# Side-chain changes in a nanobody against the thioesterase YigI

A lone phenylalanine stands among valines and charged residues on a patch of strands and an adjoining loop in the target, the bacterial medium/long-chain acyl-CoA thioesterase YigI. The binder modelled on this patch is a nanobody. All structures and binding effects described here are computed predictions, not measurements.

Target sequence: MSLTDDFKWVMNAPFLKLLGLEAVGVESGKVVSRLTVREDHHQQNGYVHAGVVGTMADHTAGAASATVMAEGFMPLTIEFKVNLLRPAVGRALVCEAKVLKAGKAVTVAESEVFAEDDNGEHKLVAKATVTLAVVPRR

Starting nanobody: QVQLQESGGGLVQAGGSLRLSCAASGYTISTYDMGWYRQAPGKEREFVAAIYVNGDTNYADSVKGRFTISRDNAKNTVYLQMNSLKPEDTAVYYCAAVHIFNLEKKYWGQGTQVTVSS

Predicted complex (target, then binder):
């Protein structure tokens, strides 16, 4: 699967620049993203804010969905559910997203968010199911 | 399966330098995050440095400013340049690889001994 203008468009969102979220691996139906943890990502107790984790899960799933959509279409999130499995603590977060079903009108994807600790170990901190509409890019 | 082979260890005086190499075979390292770890006798293996597929690096505080990790994807090799070595850097150094699509599986080399004498 080649990278499309639609994938590049999805990954060129200003909010991703604000968070420091980057795509680091792309295959057809799969994207890995990475975010280096900064102080301003934290919630009041010193964990990475659930909003950061949720954005990462949603956007990475959208990017994965864009890799399997026809040219001229873009993903638009209808809903997602995130289960926060562990406190997000570490020097980085990494999200693996994969398409589960690519329908004509709706794509379903799954995201797993991992925290990388100071020893380089990865632990699953969140899992999400994301439902995306397949809509024409105007 | 990824196979990793370290080289470049040895005996060096404090203040000296060594360059470790880690040659990978079986797969290209271009889709792997690569790292160096070390283990001194009687201690747990500890993180030293990482270089990610996007080129970012991380270092343990104890080695920042003295050690540099780099990668050469064409040679399928990762390096650790170790400057201003101290006796407390004495350890077996291990190369590690993690595929970006399988973050919970880490591959290890056999290790190379670094001994720093005063």
């Amino acid at each position: 699967m080649s990278l499309t203008d639609d994938f590049k468009w999805v990954m060129n969102a200003p909010f991703l620049k604000l968070l420091g979220l980057e795509a680091v691996g792309v295959e057809s139906g799969k994207v890995v993203s990475r975010l280096t943890v900064r102080e301003d990502h934290h919630q009041q107790n010193g964990y990475v804010h659930a909003g950061v984790v949720g954005t990462m899960a949603d956007h990475t799933a959208g990017a994965a969905s864009a890799t399997v959509m026809a040219e001229g279409f873009m993903p638009l999130t209808i809903e997602f559910k995130v289960n926060l499995l562990r406190p997000a603590v570490g020097r980085a977060l990494v999200c693996e997203a994969k398409v589960l079903k690519a329908g004509k009108a709706v794509t379903v994807a799954e995201s797993e968010v991992f925290a990388e600790d100071d020893n380089g170990e990865h632990k699953l901190v969140a899992k999400a199911t994301v439902t995306l509409a397949v809509v024409p890019r105007r | 399966q990824v196979q990793l082979q370290e080289s470049g260890g040895g005996l060096v005086q404090a203040g000296g330098s060594l360059r470790l190499s880690c040659a990978a075979s079986g797969y290209t390292i271009s889709t792997y995050d690569m790292g160096w770890y070390r283990q001194a006798p009687g201690k747990e293996r500890e993180f030293v440095a990482a270089i990610y597929v996007n080129g970012d690096t991380n270092y343990a505080d104890s080695v920042k400013g003295r050690f540099t990790i780099s990668r050469d994807n064409a040679k399928n090799t990762v390096y650790l340049q170790m400057n201003s070595l101290k006796p407390e850097d004495t350890a077996v150094y291990y190369c590690a690889a993690v595929h970006i699509f399988n973050l919970e599986k880490k591959y290890w080399g056999q290790g190379t001994q670094v001994t720093v004498s005063s």

Numbering is sequential along each chain and follows no antibody scheme. The nanobody meets the target with two of its variable loops, CDR2 and CDR3, and with part of its framework. Each mutant is compared with the reference, the best design so far, which at first is the starting nanobody.

## Y52D

Q: What happens when aspartate replaces the tyrosine at position 52 in CDR2?

A: Y52D ranks far lower. The tyrosine hydrogen-bonds to target R34, R91 and E116 and rests against R34 and E116, whereas the mutant cannot be placed reliably. Aspartate might suit the arginines, but it is much shorter and may be repelled by the glutamate.

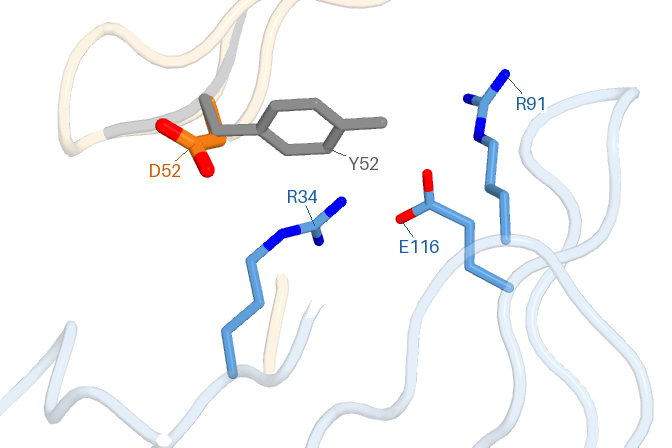
Y52D laid onto the reference pose, with the old side chain in gray, the new one in orange, and target R34, R91 and E116 in blue. Throughout, dashed lines are the polar contacts of just the one model drawn; only those that persist from model to model count as bonds in the text.

## N58R

Q: How does arginine fare at position 58 in CDR2?

A: With N58R, predicted binding is essentially unchanged, so the reference stays. Like asparagine, arginine lies against target R91, and it adds a salt bridge to target E116 and a hydrogen bond to the D118 backbone. Its like charge beside R91 may offset those gains. Binder F47 also loses contact with R91, and binder Y52 loses its bond to R91 and its packing against E116.

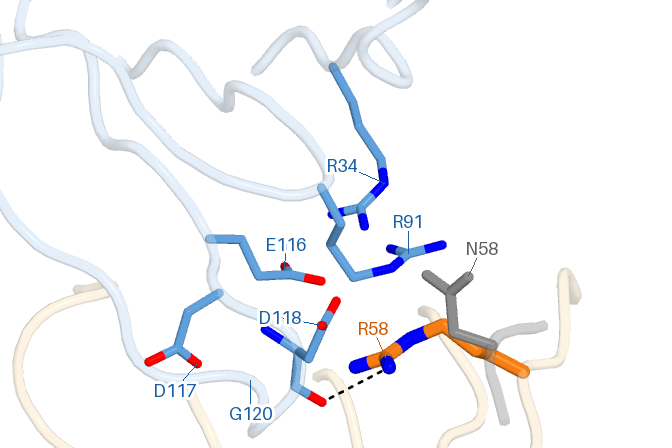
N58R with target R91, E116 and D118.

## K106R

Q: What if lysine 106 in CDR3 becomes arginine?

A: K106R ranks about level with the reference and is not kept. Either residue hydrogen-bonds to the backbone of target G120 and forms a salt bridge with target E121, so the two appear to do the same job.

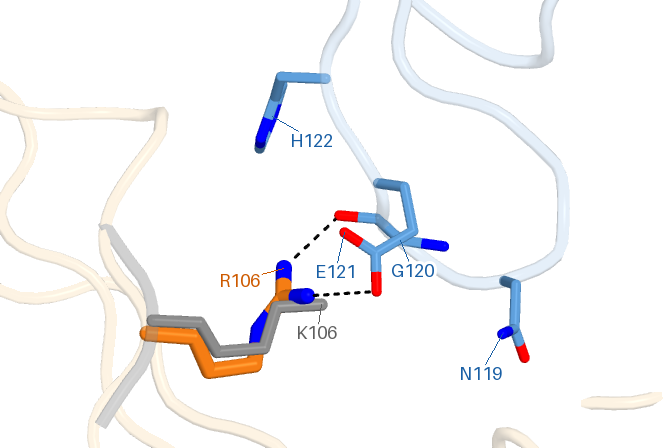
K106R beside target G120 and E121.

## N102S

Q: What does serine do at position 102 in CDR3?

A: N102S reduces predicted binding. Asparagine and serine both only graze target E96, so the contacts do not explain the drop.

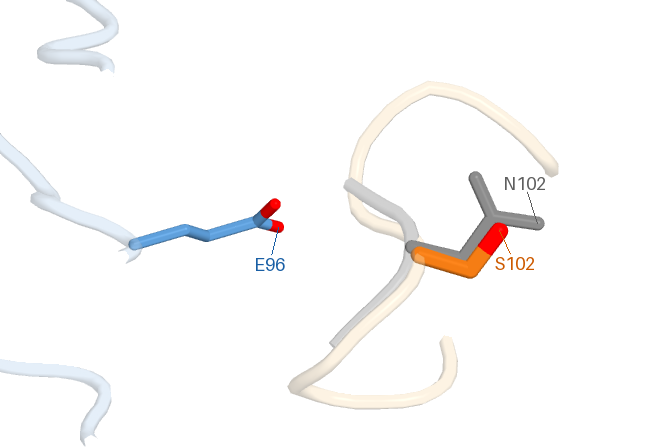
N102S with target E96.

## N102L

Q: And leucine at the same position?

A: N102L ranks far lower. Asparagine makes only a marginal contact with target E96, yet the mutant has no dependable binding pose. Since serine also falls short, asparagine may help shape the loop.

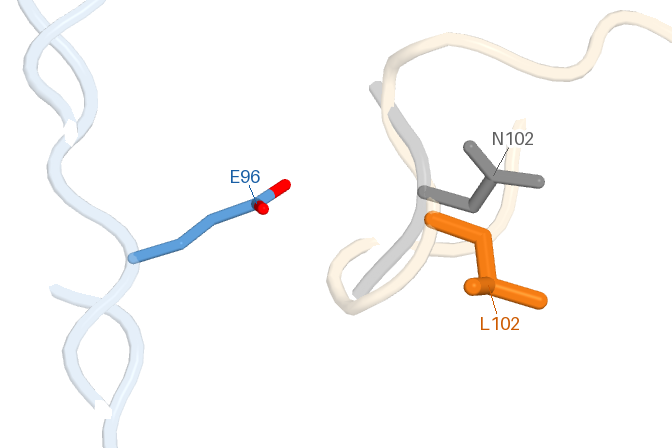
N102L with target E96.

## K106N

Q: How does a neutral asparagine compare with the binder's K106?

A: Predicted binding is greatly reduced by K106N. Lysine reaches the backbone of target G120 and the charge of E121, while the mutant's placement is uncertain. Given that arginine is tolerated, length, positive charge or both probably matter here.

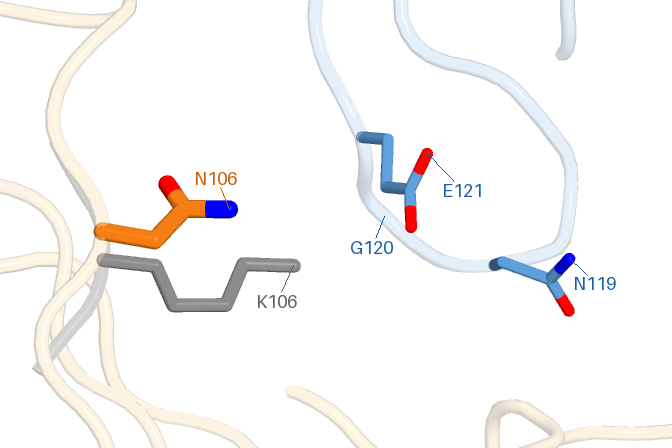
K106N near target N119, G120 and E121.

## Y52F

Q: What follows from removing just the hydroxyl of binder Y52?

A: Y52F ranks far below the reference, and no convincing pose emerges. Phenylalanine keeps the ring but cannot make side-chain hydrogen bonds to target R34, R91 or E116. This suggests that a purely nonpolar ring is a poor partner for that charged cluster.

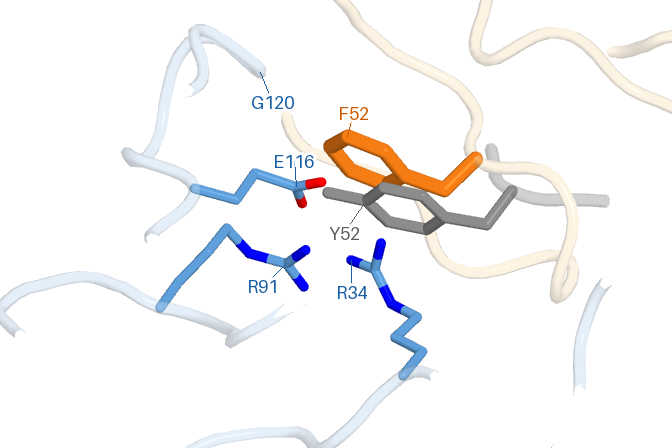
Y52F among target R34, R91 and E116.

## F101P

Q: What is the effect of proline at position 101 in CDR3?

A: F101P sharply reduces predicted binding. Phenylalanine lies across target G25, V26, E27, K30, V31 and V32, and the mutant finds no well-defined position. Proline probably covers too little of these strands, and it may also bend the loop.

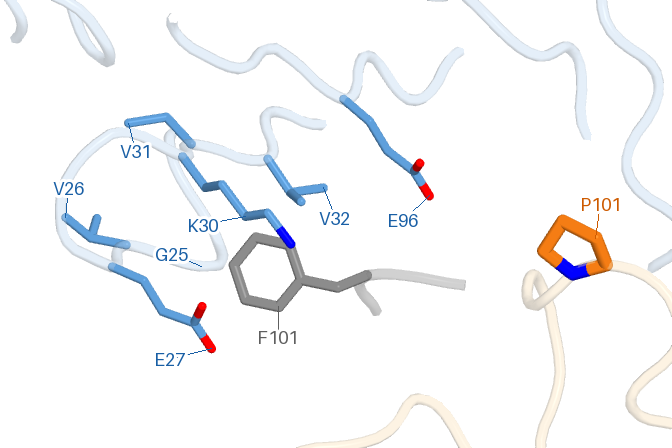
F101P laid onto the reference pose, with target G25, V26, E27, K30 and V32.

## F101Y

Q: What if binder F101 keeps its ring and gains a hydroxyl?

A: F101Y ranks far lower. Phenylalanine's fit over the target strands around G25 and V32 gives way to an unreliable pose. The hydroxyl may lack room or a hydrogen-bond partner, a reminder that similar side chains need not be interchangeable.

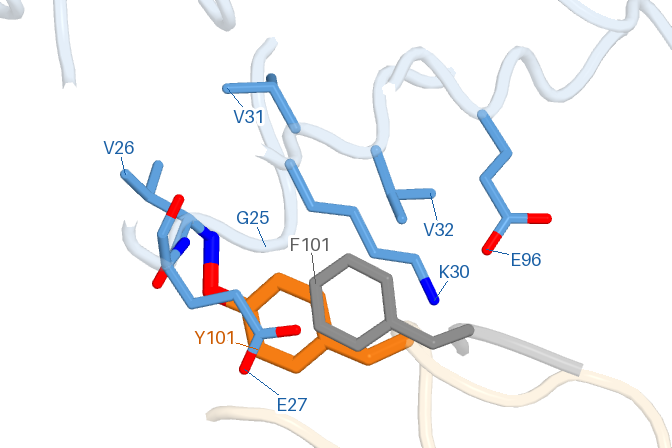
F101Y with target G25, V26, E27, K30 and V32.

## L103E

Q: How does glutamate fare in place of leucine 103 in CDR3?

A: With L103E, predicted binding is much reduced. Leucine nestles against target V94, E96, F114 and H122 while its backbone bonds to E96, but the mutant has no trustworthy pose. A carboxylate would probably be partly buried against nonpolar groups, next to another negative charge.

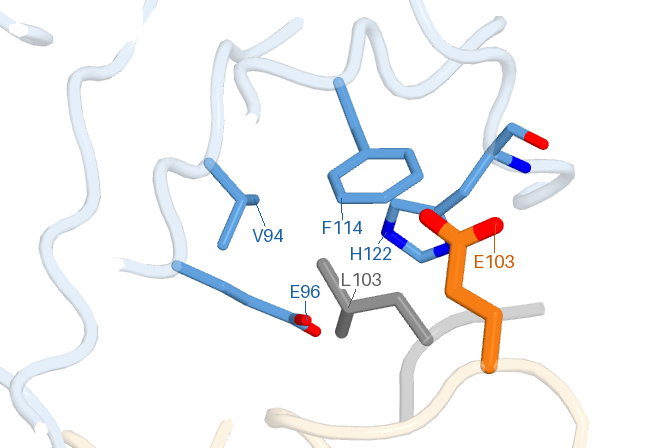
L103E laid onto the reference pose, with target V94, E96, F114 and H122.

## E104P

Q: What does proline do at position 104 in CDR3?

A: E104P ranks higher and becomes the reference. Glutamate rests against target F114, whereas proline only brushes F114 and H122, so the contacts offer no clear explanation. Proline may hold the loop in a suitable shape, and removing a negative charge may help against this acidic site.

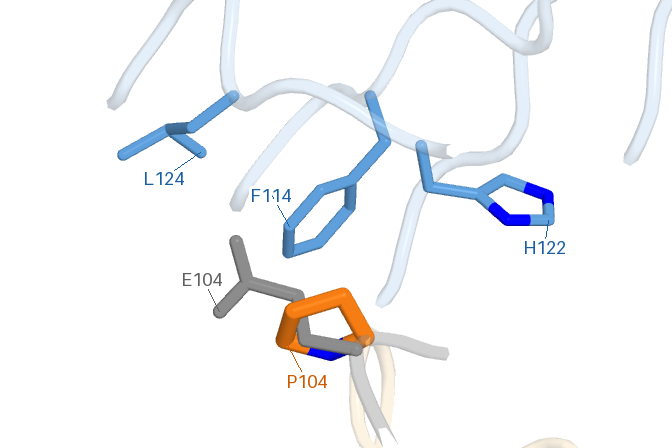
E104P near target F114, H122 and L124.

## I100M

Q: With P104 in the binder, what happens when isoleucine 100 in CDR3 becomes methionine?

A: I100M ranks far lower. Isoleucine only skims target V24, G25, V32 and E96, yet the mutant cannot be positioned with confidence. Its compact, branched shape may support the loop in a way that flexible methionine cannot.

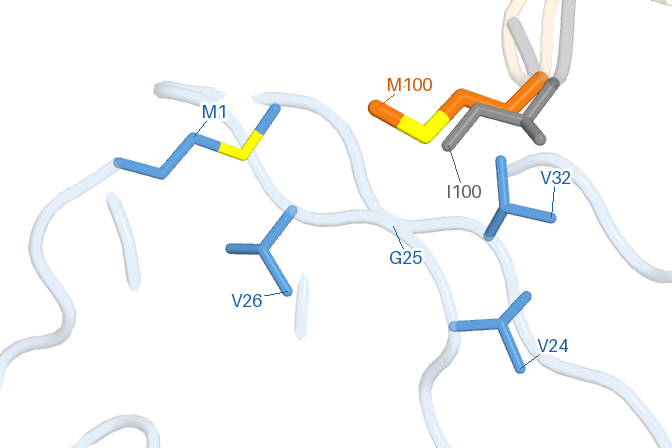
I100M with target V24, G25 and V32.

## N58R alongside E104P

Q: How does arginine at position 58 fare in a binder that carries P104?

A: Here N58R improves predicted binding and joins the reference. Arginine again keeps asparagine's contact with target R91, despite the like charge, and adds the salt bridge to E116 and the bond to the D118 backbone. Binder F47 loses contact with R91, and binder N54 loses its bond to target E22. Binder Y52 is spared its earlier losses, which may be why the same change fares differently.

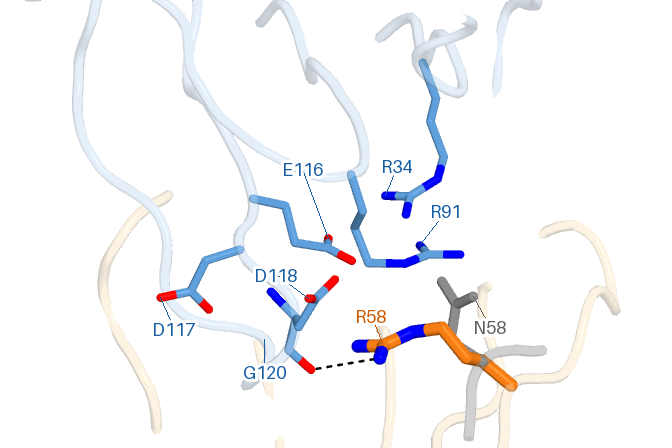
N58R in the P104 binder, with target R91, E116 and D118.

## K106R alongside E104P and N58R

Q: What does arginine at position 106 do in this reference?

A: K106R leaves predicted binding about unchanged, and lysine stays. Arginine keeps the bond to the target G120 backbone but lacks the salt bridge to E121, and binder R58 loses its bridge to target E116. Losing a modelled salt bridge evidently need not lower the ranking.

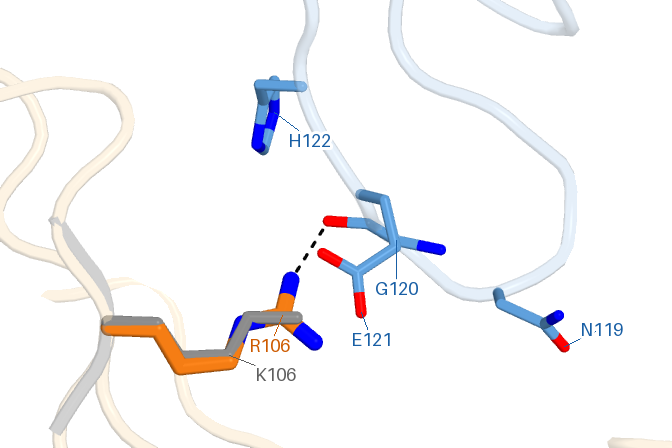
K106R in the R58 and P104 binder, with target G120 and E121.

## H99N

Q: What comes of exchanging histidine 99 in CDR3 for asparagine?

A: H99N ranks higher and is carried forward. Neither residue touches the target consistently, so the effect is probably indirect, perhaps through the seating of the loop. Binder I100 now packs against target V24, and binder N54 regains its bond to target E22. Meanwhile binder F101 loses contact with target V31, and binder D33 comes near the like charge of target E116.

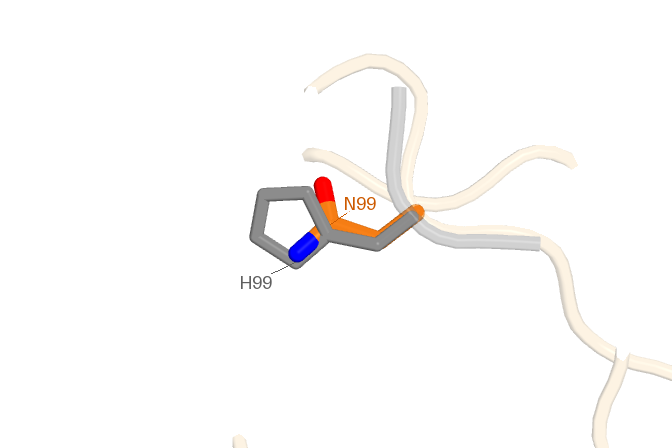
H99N, with no target residue close enough to be drawn.

## I100R

Q: What if binder position 100 carries a positive charge?

A: Predicted binding is greatly reduced with I100R. Isoleucine now sits against target V24 and V32, while the mutant has no settled pose. A long, charged side chain seems ill suited to these valines, even with acidic residues nearby.

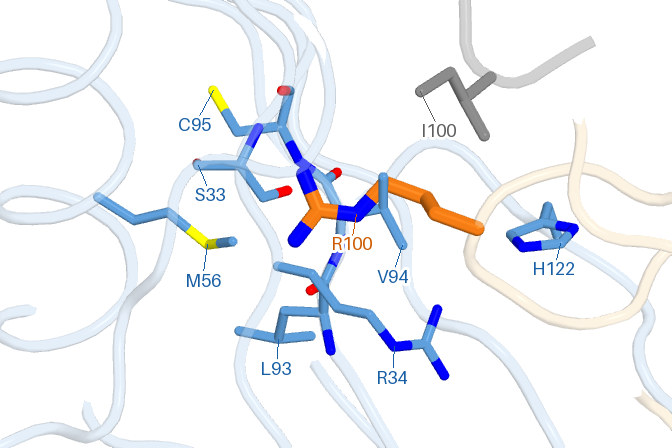
I100R laid onto the reference pose, with target R34, V94 and H122.

## I100Y

Q: And an aromatic side chain at that position?

A: I100Y ranks far lower. Tyrosine keeps isoleucine's contacts with target V24 and V32 and also reaches V94. However, binder Y52 stops packing against target E116, binder N54 loses its bond to target E22, and the backbone of binder N102 loses its bond to target E96. The bulky ring may gain local contact by displacing the rest of the interface.

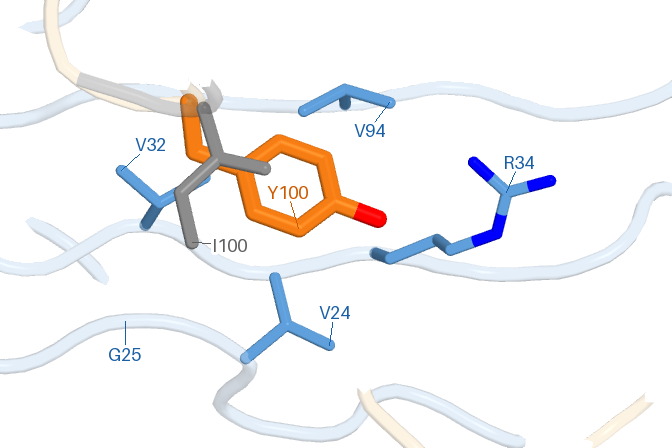
I100Y with target V24, V32 and V94.

## Y52P

Q: How does proline compare with tyrosine at binder position 52?

A: Y52P ranks lower and is not kept. In this reference, tyrosine lies against target R34 and E116 and hydrogen-bonds to R91 and E116, whereas proline makes no lasting contact. Binder N54 also trades its bond to target E22 for contact with V24. As with aspartate and phenylalanine, losing tyrosine's combination of reach and hydroxyl is the likely cost.

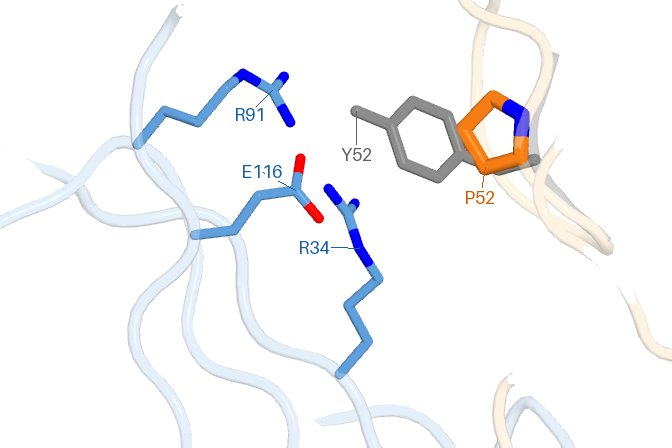
Y52P with target R34, R91 and E116.

## The resulting design and what the target wants

The best design overall carries N58R, H99N and E104P. It ranks far higher than the starting nanobody, and its interface is predicted with confidence.

Final nanobody: QVQLQESGGGLVQAGGSLRLSCAASGYTISTYDMGWYRQAPGKEREFVAAIYVNGDTRYADSVKGRFTISRDNAKNTVYLQMNSLKPEDTAVYYCAAVNIFNLPKKYWGQGTQVTVSS

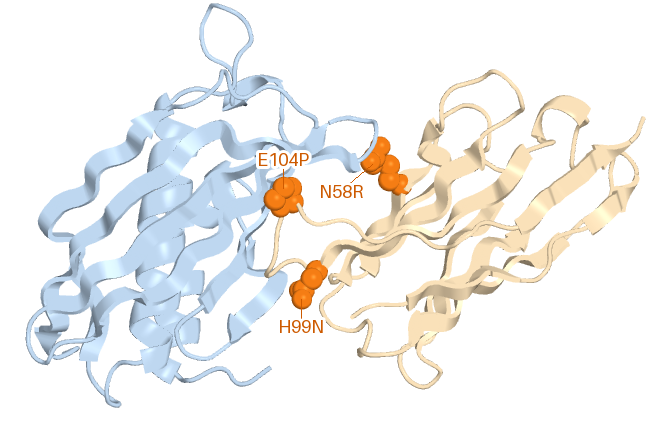
The whole final complex, with the target in pale blue, the binder in pale orange and the side chains that differ from the start as orange spheres.

On the target's strands, the predictions favor closely fitted nonpolar side chains in CDR3. Binder I100 meets target V24 and V32, binder F101 covers the surface around target G25 and V32, and binder L103 and P104 both lie against target F114 and H122. Asparagine is favored at binder positions 99 and 102, probably for loop shape, and the backbones of binder N102 and L103 hydrogen-bond to target E96.

Around the target's charged cluster and loop, the predictions favor polar groups with reach. Binder Y52 offers a ring and a hydroxyl to target R34, R91 and E116. Binder R58, favored once P104 is present, reaches target E116 and D118. Binder position 106 suits lysine or arginine beside target G120 and E121. Framework Y37 and F47 contact target N119, though no mutant tests them.

The predictions disfavor aspartate, phenylalanine or proline at binder position 52, longer or bulkier side chains at 100, proline or an added hydroxyl at 101, serine or leucine at 102, a negative charge at 103, and a short neutral side chain at 106.